# A nanobody against the β-sheet of cytidine deaminase

A methionine sits on a β-strand of cytidine deaminase from the Terrabacteria group, amid aliphatic, aromatic and charged side chains. The loops of the nanobody studied here gather around it. All structures are computer models, and every effect on binding is a prediction drawn from them rather than a measurement.

Target sequence: MLKAHLERAYAPYSGFPVVAMVEAEGESFLGVNVENASFPLSQCAERNAVAAMVLSGKRRIDRVHIYSPKGPIPPCGGCRQVLFEFGSSGTEVVMHGPEGYVVRTLGELLPLGFRL

Starting nanobody: QVQLQESGGGLVAAGGSLRLSCAASGNIDDIAAMGWYRQAPGKERELVASIHLFGYPEYADSVKGRFTISRDNAKNTVYLAMASLKPEDTAVYYCAAELLATPSRSRRGKDANRYWGQGTQVTVSS

The predicted pose of the binder on its target:
């Protein structure tokens, strides 16, 4: 369940575990945050979920869920672009806390996201 | 492995209500979502409602506003409250659990990530 997955996060510096779940092509992929003493090297939960998705051969994100025990938090700017690589401007990002959730699209979170 | 125990089906008059229950046991930490599918005679099994690990619900258009899915995390049980029932809601209702994907299960397709209950009949009379 959710508590068990929160305990798998590596967050010794902030004390705030995060769990992400990426829905992709009919399947669900989980990620937890993995912090680093050099904070710019920390890996967000949603990026780790995307890595699991790609490892399993899936490439299209249908929806993203992010859970924070301190309430709904948006993905950082870097993670918005990571999600956009496999999603679209209409892809929903559901930001959960203990008492509810907030929904935004990737287009709302990252207007004019980068494409080649 | 996940086991699903369903209950709550039956016969009800049109406009009536029923509540289905599905208790999960076994490797429940691998569950990404739980929900209900239904299959009427001569039709394909279709999603009715699901609720994700974080509590986010999804509904088929045909049941929005009439059915409510909820979960009791302490009991690992999901409930489907069905109100304003219509004869076209008549079907066998199956509880389903979707597991978190692994590379092995993903290569076999999305159905390899799903476990089913035994089904319970819901009959809505005119």
């Amino acid at each position: 369940m959710l508590k068990a997955h929160l305990e798998r996060a590596y967050a010794p510096y902030s004390g705030f575990p995060v769990v992400a779940m990426v829905e992709a092509e009919g399947e669900s992929f989980l990620g937890v945050n993995v912090e680093n003493a050099s904070f710019p090297l920390s890996q967000c939960a949603e990026r780790n979920a995307v890595a699991a998705m790609v490892l399993s051969g899936k490439r299209r994100i249908d929806r993203v869920h992010i859970y924070s025990p301190k309430g709904p938090i948006p993905p950082c700017g870097g993670c918005r672009q990571v999600l956009f690589e496999f999603g679209s401007s209409g892809t929903e990002v559901v930001m959960h806390g203990p008492e509810g959730y907030v929904v935004r699209t990737l287009g709302e979170l990252l207007p004019l996201g980068f494409r080649l | 492995q996940v086991q699903l125990q369903e209950s709550g089906g039956g016969l009800v008059a049109a406009g009536g209500s029923l509540r289905l229950s599905c208790a999960a046991s076994g490797n429940i930490d691998d569950i990404a979502a739980m929900g209900w599918y239904r299959q009427a005679p001569g039709k394909e099994r279709e999603l009715v409602a699901s609720i994700h690990l974080f509590g986010y619900p999804e509904y088929a258009d045909s049941v929005k506003g009439r059915f409510t899915i909820s979960r009791d995390n302490a009991k690992n049980t999901v409930y489907l409250a069905m109100a304003s029932l219509k004869p076209e809601d008549t079907a066998v209702y199956y509880c389903a659990a979707e597991l978190l994907a692994t590379p092995s299960r993903s290569r076999r397709g999305k159905d390899a990530n799903r476990y089913w209950g035994q089904g319970t009949q819901v009959t809505v009379s005119s």

Residues are numbered sequentially along each chain, not by an antibody scheme. Each mutant is built on, and compared with, the best design so far, called the parent.

At the outset, the binder's CDR1 meets the target's N-terminus. CDR2 lies across the sheet around target Met21, while CDR3 follows the strand from target Glu27 to Leu30 and reaches a helix at Leu55.

## The rim of the interface

Changing binder Lys110 to Leu is predicted to leave binding about the same. This CDR3 lysine only grazes target Gly26 and Glu27, and leucine rests more fully against them. A loop and an acidic side chain probably offer little reward for added hydrophobic surface. The parent is kept.

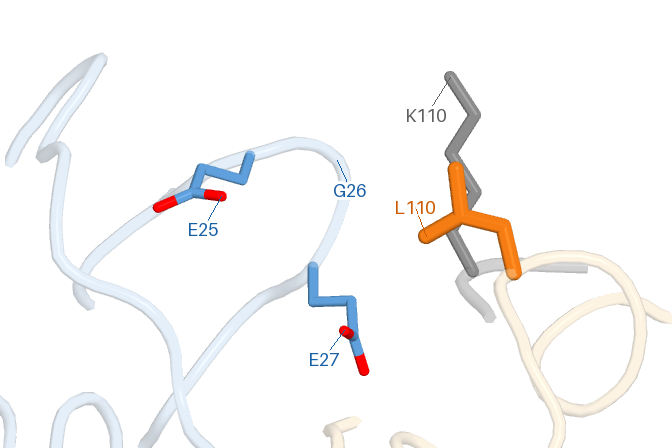
Binder Lys110 to Leu near target Glu25, Gly26 and Glu27, with the old side chain gray, the new one orange and target residues blue. Here and below, any dashes link polar atoms that lie close in one sampled model; the discussion ignores those that don't recur across predictions.

The double mutant Asp29 to Leu and Ser106 to Thr is predicted to be tolerated, with no gain. In CDR1, Leu29 gives up the aspartate's hydrogen bond to the backbone of target Met1 but keeps its own main-chain bond to target His5. In CDR3, Thr106 preserves the hydrogen bond to target Glu27 and adds packing against Glu27 and Ser56. Neither change is retained.

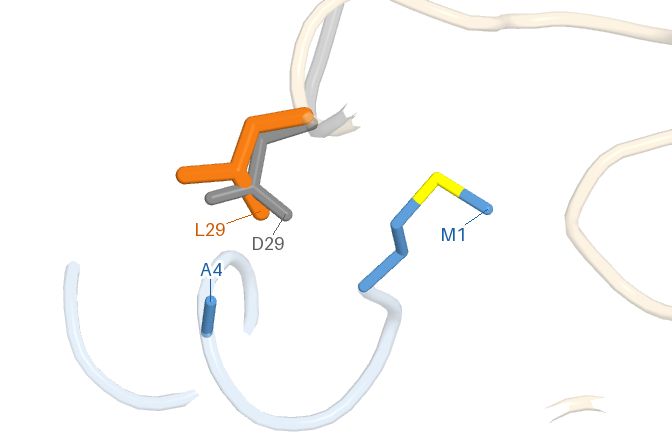
Binder Asp29 to Leu beside target Met1 and Ala4.

Predicted binding also holds steady when CDR3 takes Pro103 to Val and Asn113 to Arg. Valine leans on target Leu55 as proline did. Arg113 finds no stable partner, and the hydrogen bonds from binder positions 113 and 106 to target Glu27 both disappear. These bonds seem dispensable, and the parent stays.

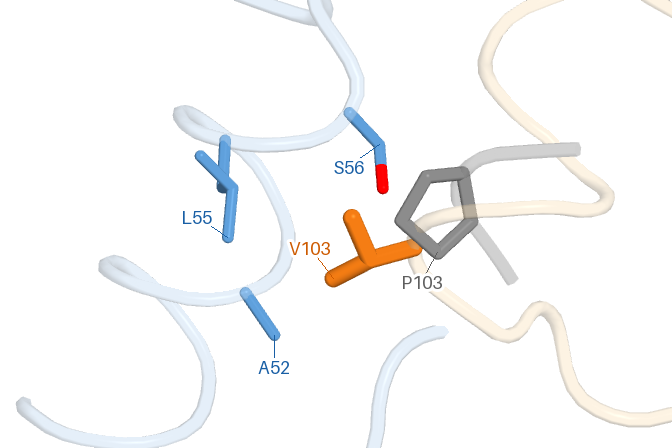
Binder Pro103 to Val beside target Ala52, Leu55 and Ser56.

## The face of the sheet

Pro57 to Gly, in CDR2, has little predicted effect and is not adopted. Proline merely brushes target Tyr101, so glycine, which makes no lasting contact, has little to lose.

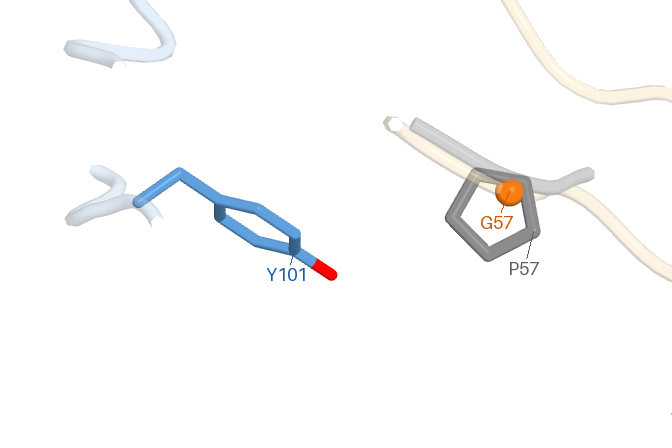
Binder Pro57 to Gly near target Tyr101.

A mutant combining Leu53 to Gln with Phe54 to Ala is predicted to bind much more weakly. Gln53 stays against target Met1 and adds a hydrogen bond to its backbone. Phe54, however, had nestled among target Leu2, Val19, Met21, His65, Tyr67 and His96, and alanine reaches only Leu2 and His96. Neighboring binder residues pick up new contacts without making good the loss. Emptying this largely hydrophobic pocket is the likely cause, although the two changes are not separated. Both are discarded.

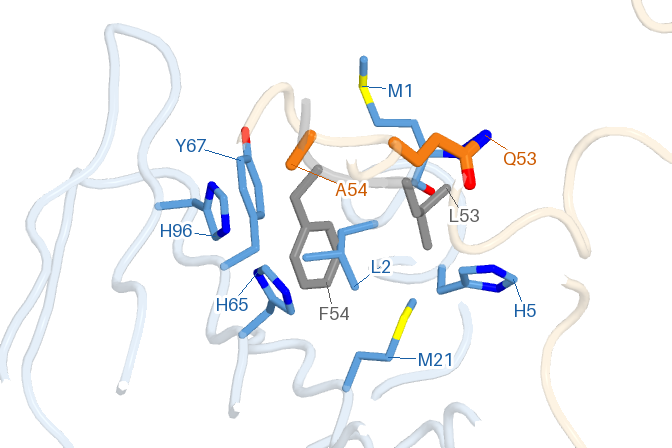
Binder Leu53 to Gln and Phe54 to Ala among target Met1, Leu2, His5, Met21, His65, Tyr67 and His96.

Ala32 to Phe, in CDR1, is predicted to weaken binding. Alanine sits at the limit of contact with target Met21 and Ser28, whereas phenylalanine presses against both. The added contact does not itself explain the decline, but the ring may crowd a narrow space. Alanine stays.

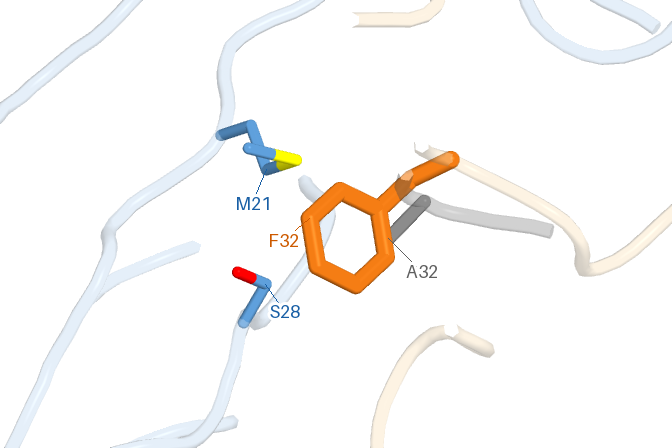
Binder Ala32 to Phe against target Met21 and Ser28.

Together, Asp29 to Pro and Phe54 to His are predicted to be severely damaging. The mutant has no reliably modelled binding position, so its contacts cannot be read. Proline could distort the backbone that bonds to target His5, and histidine is smaller and more polar than the ring it replaces in the pocket. Either or both could be responsible, and the parent is kept.

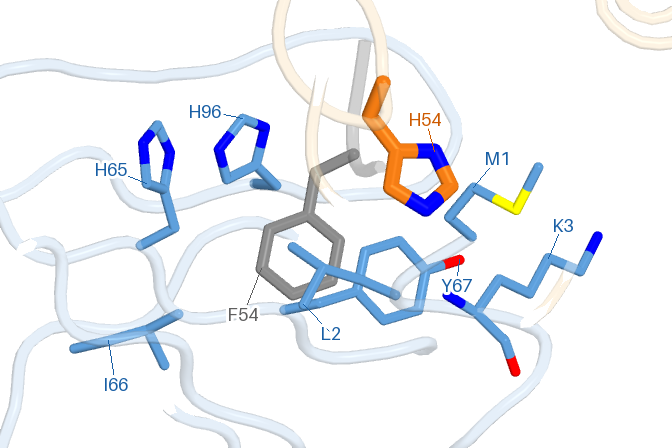
Binder Phe54 to His with target Met1, Leu2, Lys3, His65, Ile66, Tyr67 and His96.

With Pro57 to Leu and Leu100 to Ile, the nanobody is predicted to bind more tightly. Leu57, like proline, only skims target Tyr101. In CDR3, Ile100 keeps the contacts with target Met21 and Leu30 and trades Ser28 for His5. Elsewhere, binder Ala32 settles onto target Met21, Phe54 extends to target Ala20 and Ile66, and binder Glu58 no longer lies close to the like charge of target Glu23. This suggests a better overall seating on the sheet, though neither change can be credited alone. The mutant becomes the parent.

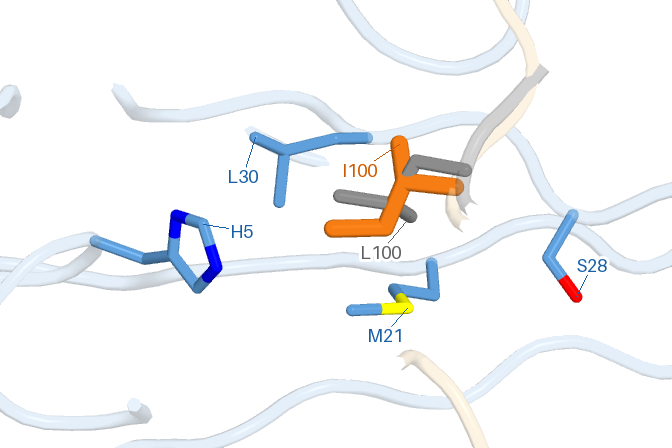
Binder Leu100 to Ile among target His5, Met21, Ser28 and Leu30.

Changing the new Ile100 to Glu is predicted to be damaging. Glutamate forms a hydrogen bond with target His5 and a salt bridge with Arg8, and still touches Leu30. Yet both it and binder Ala32 lose contact with target Met21, and the main-chain bond from binder Asp29 to His5 breaks. The polar gains apparently cannot repay the lost packing and the cost of stripping water from a carboxylate. Isoleucine is retained.

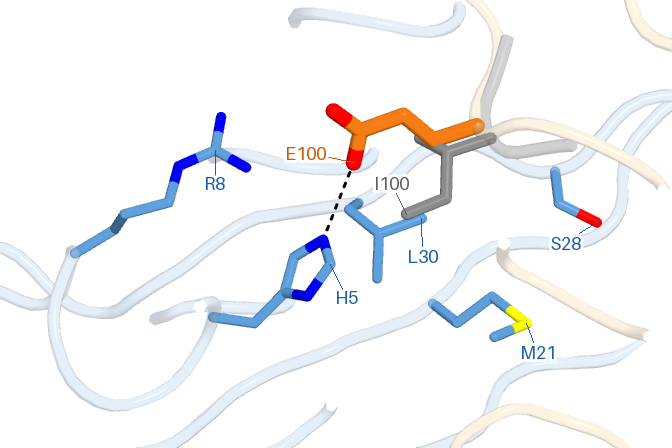
Binder Ile100 to Glu among target His5, Arg8, Met21, Ser28 and Leu30.

Ala32 to Met is predicted to weaken binding sharply and is dropped. Methionine touches target Met21 and Ser28, as phenylalanine did. Meanwhile, binder Phe54 withdraws from target Ala20 and Ile66, and binder Glu98 loses a hydrogen bond to target Ser28. Since both a rigid and a flexible large side chain fare poorly here, size is the probable obstacle.

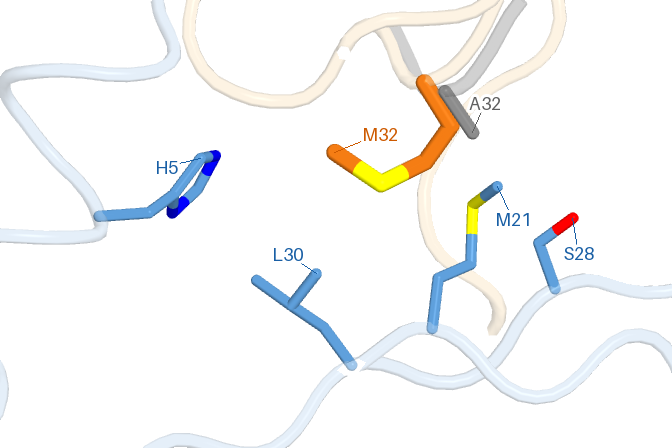
Binder Ala32 to Met near target His5, Met21, Ser28 and Leu30.

## The N-terminus and the polar side chains around the pocket

The pair Asp29 to Asn and Glu58 to Gln is predicted to be tolerated, without benefit. Asn29 rests on target Met1 instead of hydrogen bonding to it, and keeps the main-chain bond to target His5. In CDR2, Gln58 forfeits the salt bridge to target Arg63, which thus appears to contribute little. The parent is unchanged.

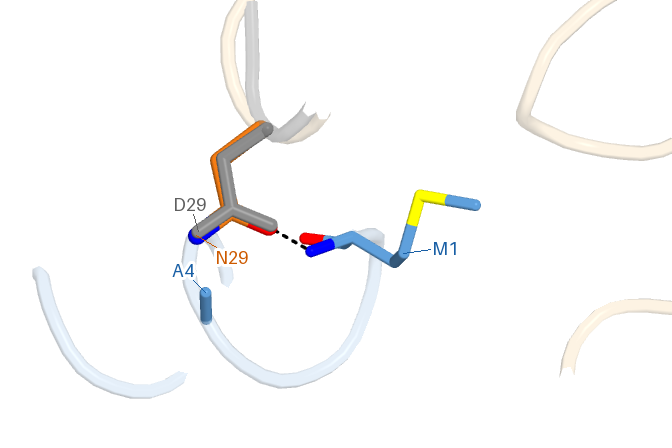
Binder Asp29 to Asn beside target Met1 and Ala4.

Tyr56 to Phe makes no appreciable difference to predicted binding. Removing the hydroxyl from this CDR2 residue costs a hydrogen bond to target Glu92, but the ring still covers target Arg63, His65, Val94 and Tyr101. The ring seems to be the useful part. Tyrosine remains.

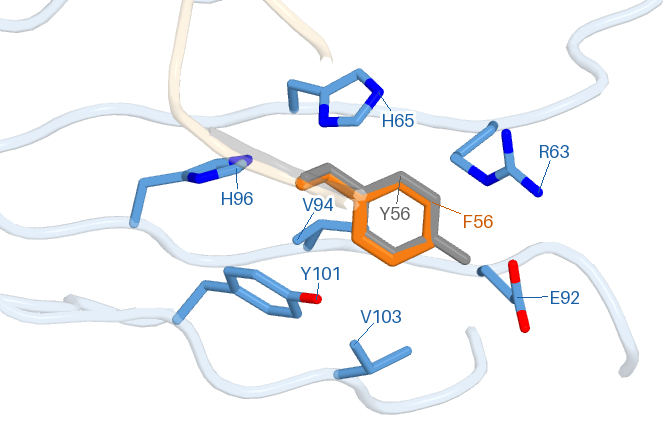
Binder Tyr56 to Phe among target Arg63, His65, Glu92, Val94, His96, Tyr101 and Val103.

Asp29 to Asn on its own is predicted to be neutral and is not kept. Again the hydrogen bond to target Met1 gives way to simple contact, while the bond to target His5 survives. Because that bond uses the binder's main chain, aspartate, asparagine and leucine can all supply it.

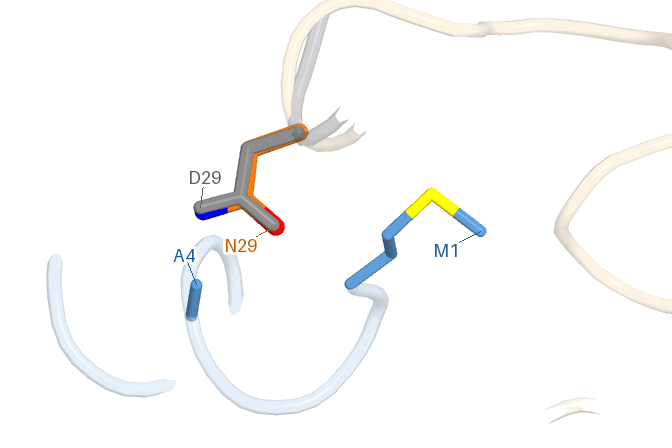
The single change Asp29 to Asn in the binder, near target Met1 and Ala4.

The CDR1 mutant Ile28 to Met is predicted to bind about as tightly as the parent, which stays. Both hydrophobic side chains lie against target Met1, and the end of a chain may be too pliable to discriminate between them.

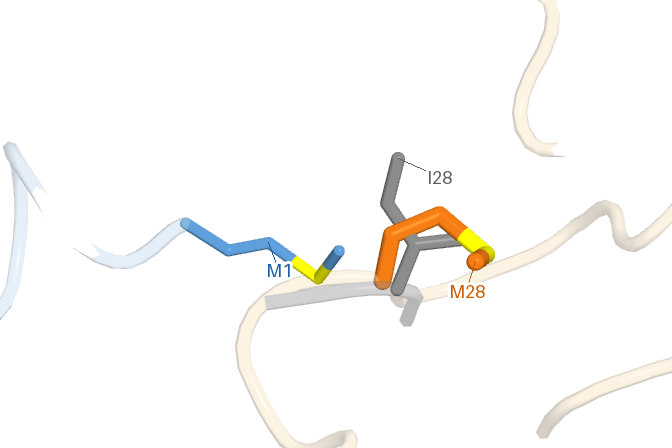
Binder Ile28 to Met against target Met1.

## From Met21 to the neighboring strands

His52 to Asn, in CDR2, is predicted to strengthen binding. Histidine lies against target Met21 and His65. The smaller asparagine keeps the Met21 contact and forms a hydrogen bond with His65. Around it, binder Ile31 gains contact with target Met1, Leu53 with target His5, and Tyr56 with target His96, while binder Ala32 leaves Met21 and Phe54 leaves target Ala20 and Ile66. A compact amide probably fits this partly polar spot better than a ring does. This mutant becomes the parent.

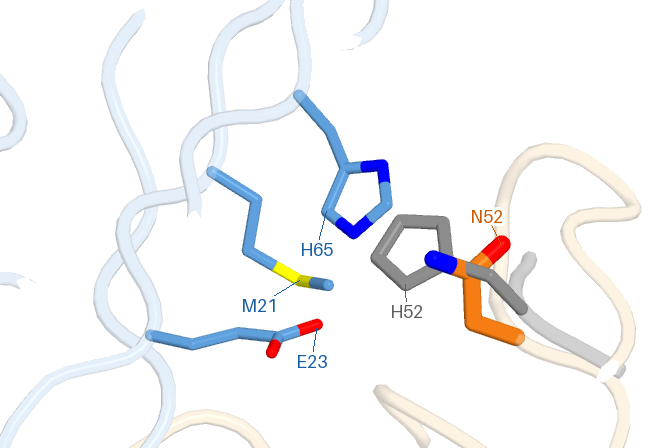
Binder His52 to Asn beside target Met21, Glu23 and His65.

Glu98 to Lys, in CDR3, leaves predicted binding essentially unchanged. The charge reversal exchanges a hydrogen bond to target Ser28 for a salt bridge to target Glu23, apparently an even trade. Glutamate is kept.

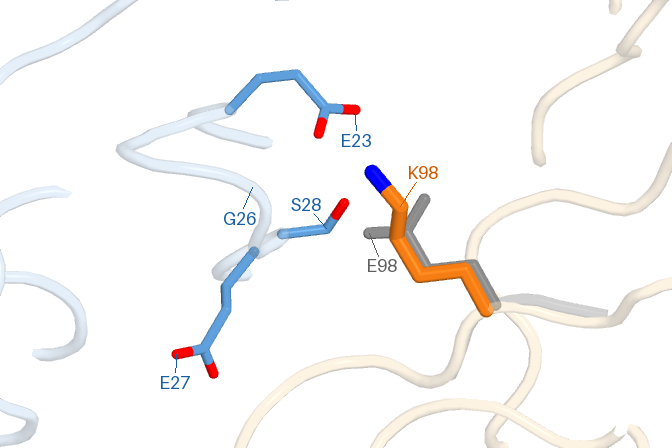
Binder Glu98 to Lys near target Glu23, Gly26, Glu27 and Ser28.

## The whole interface

The best design carries His52 to Asn, Pro57 to Leu and Leu100 to Ile. Its interface is modelled with confidence, and it is predicted to bind much more tightly than the starting nanobody.

Final nanobody: QVQLQESGGGLVAAGGSLRLSCAASGNIDDIAAMGWYRQAPGKERELVASINLFGYLEYADSVKGRFTISRDNAKNTVYLAMASLKPEDTAVYYCAAELIATPSRSRRGKDANRYWGQGTQVTVSS

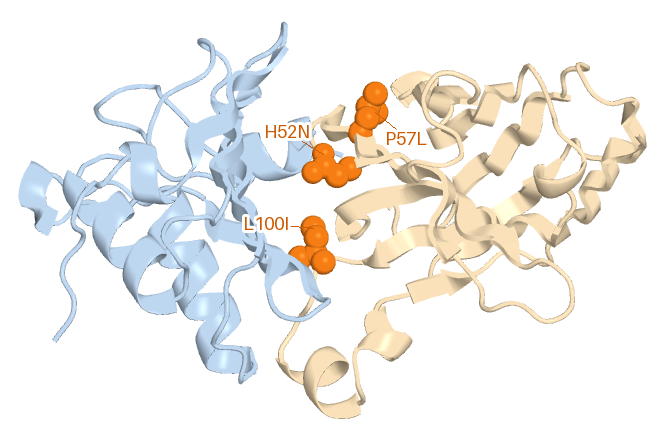
The final complex, with the target pale blue, the binder pale orange and side chains that differ from the start shown as orange spheres.

The predictions favor a binder that fits closely over the sheet around target Met21. Binder position 54 appears to need a large hydrophobic ring for the pocket between target Leu2, Met21, His65 and Tyr67, although it was only changed alongside other residues. Position 56 accepts either tyrosine or phenylalanine, and position 52 favors a small amide that can hydrogen bond to target His65. Position 100 suits a branched hydrophobic side chain against target Leu30, with isoleucine best when paired with Leu57. Main-chain hydrogen bonds from binder Asp29 to target His5 and from binder Ala101 to target Ser28 complete the modelled interface.

The rim is more permissive, and gaining or losing polar contacts to target Glu23, Glu27, Arg63 or Glu92 makes little predicted difference. The models argue against bulk at binder position 32, a negative charge at 100 and, less directly, a small or polar residue at 54 or proline at 29.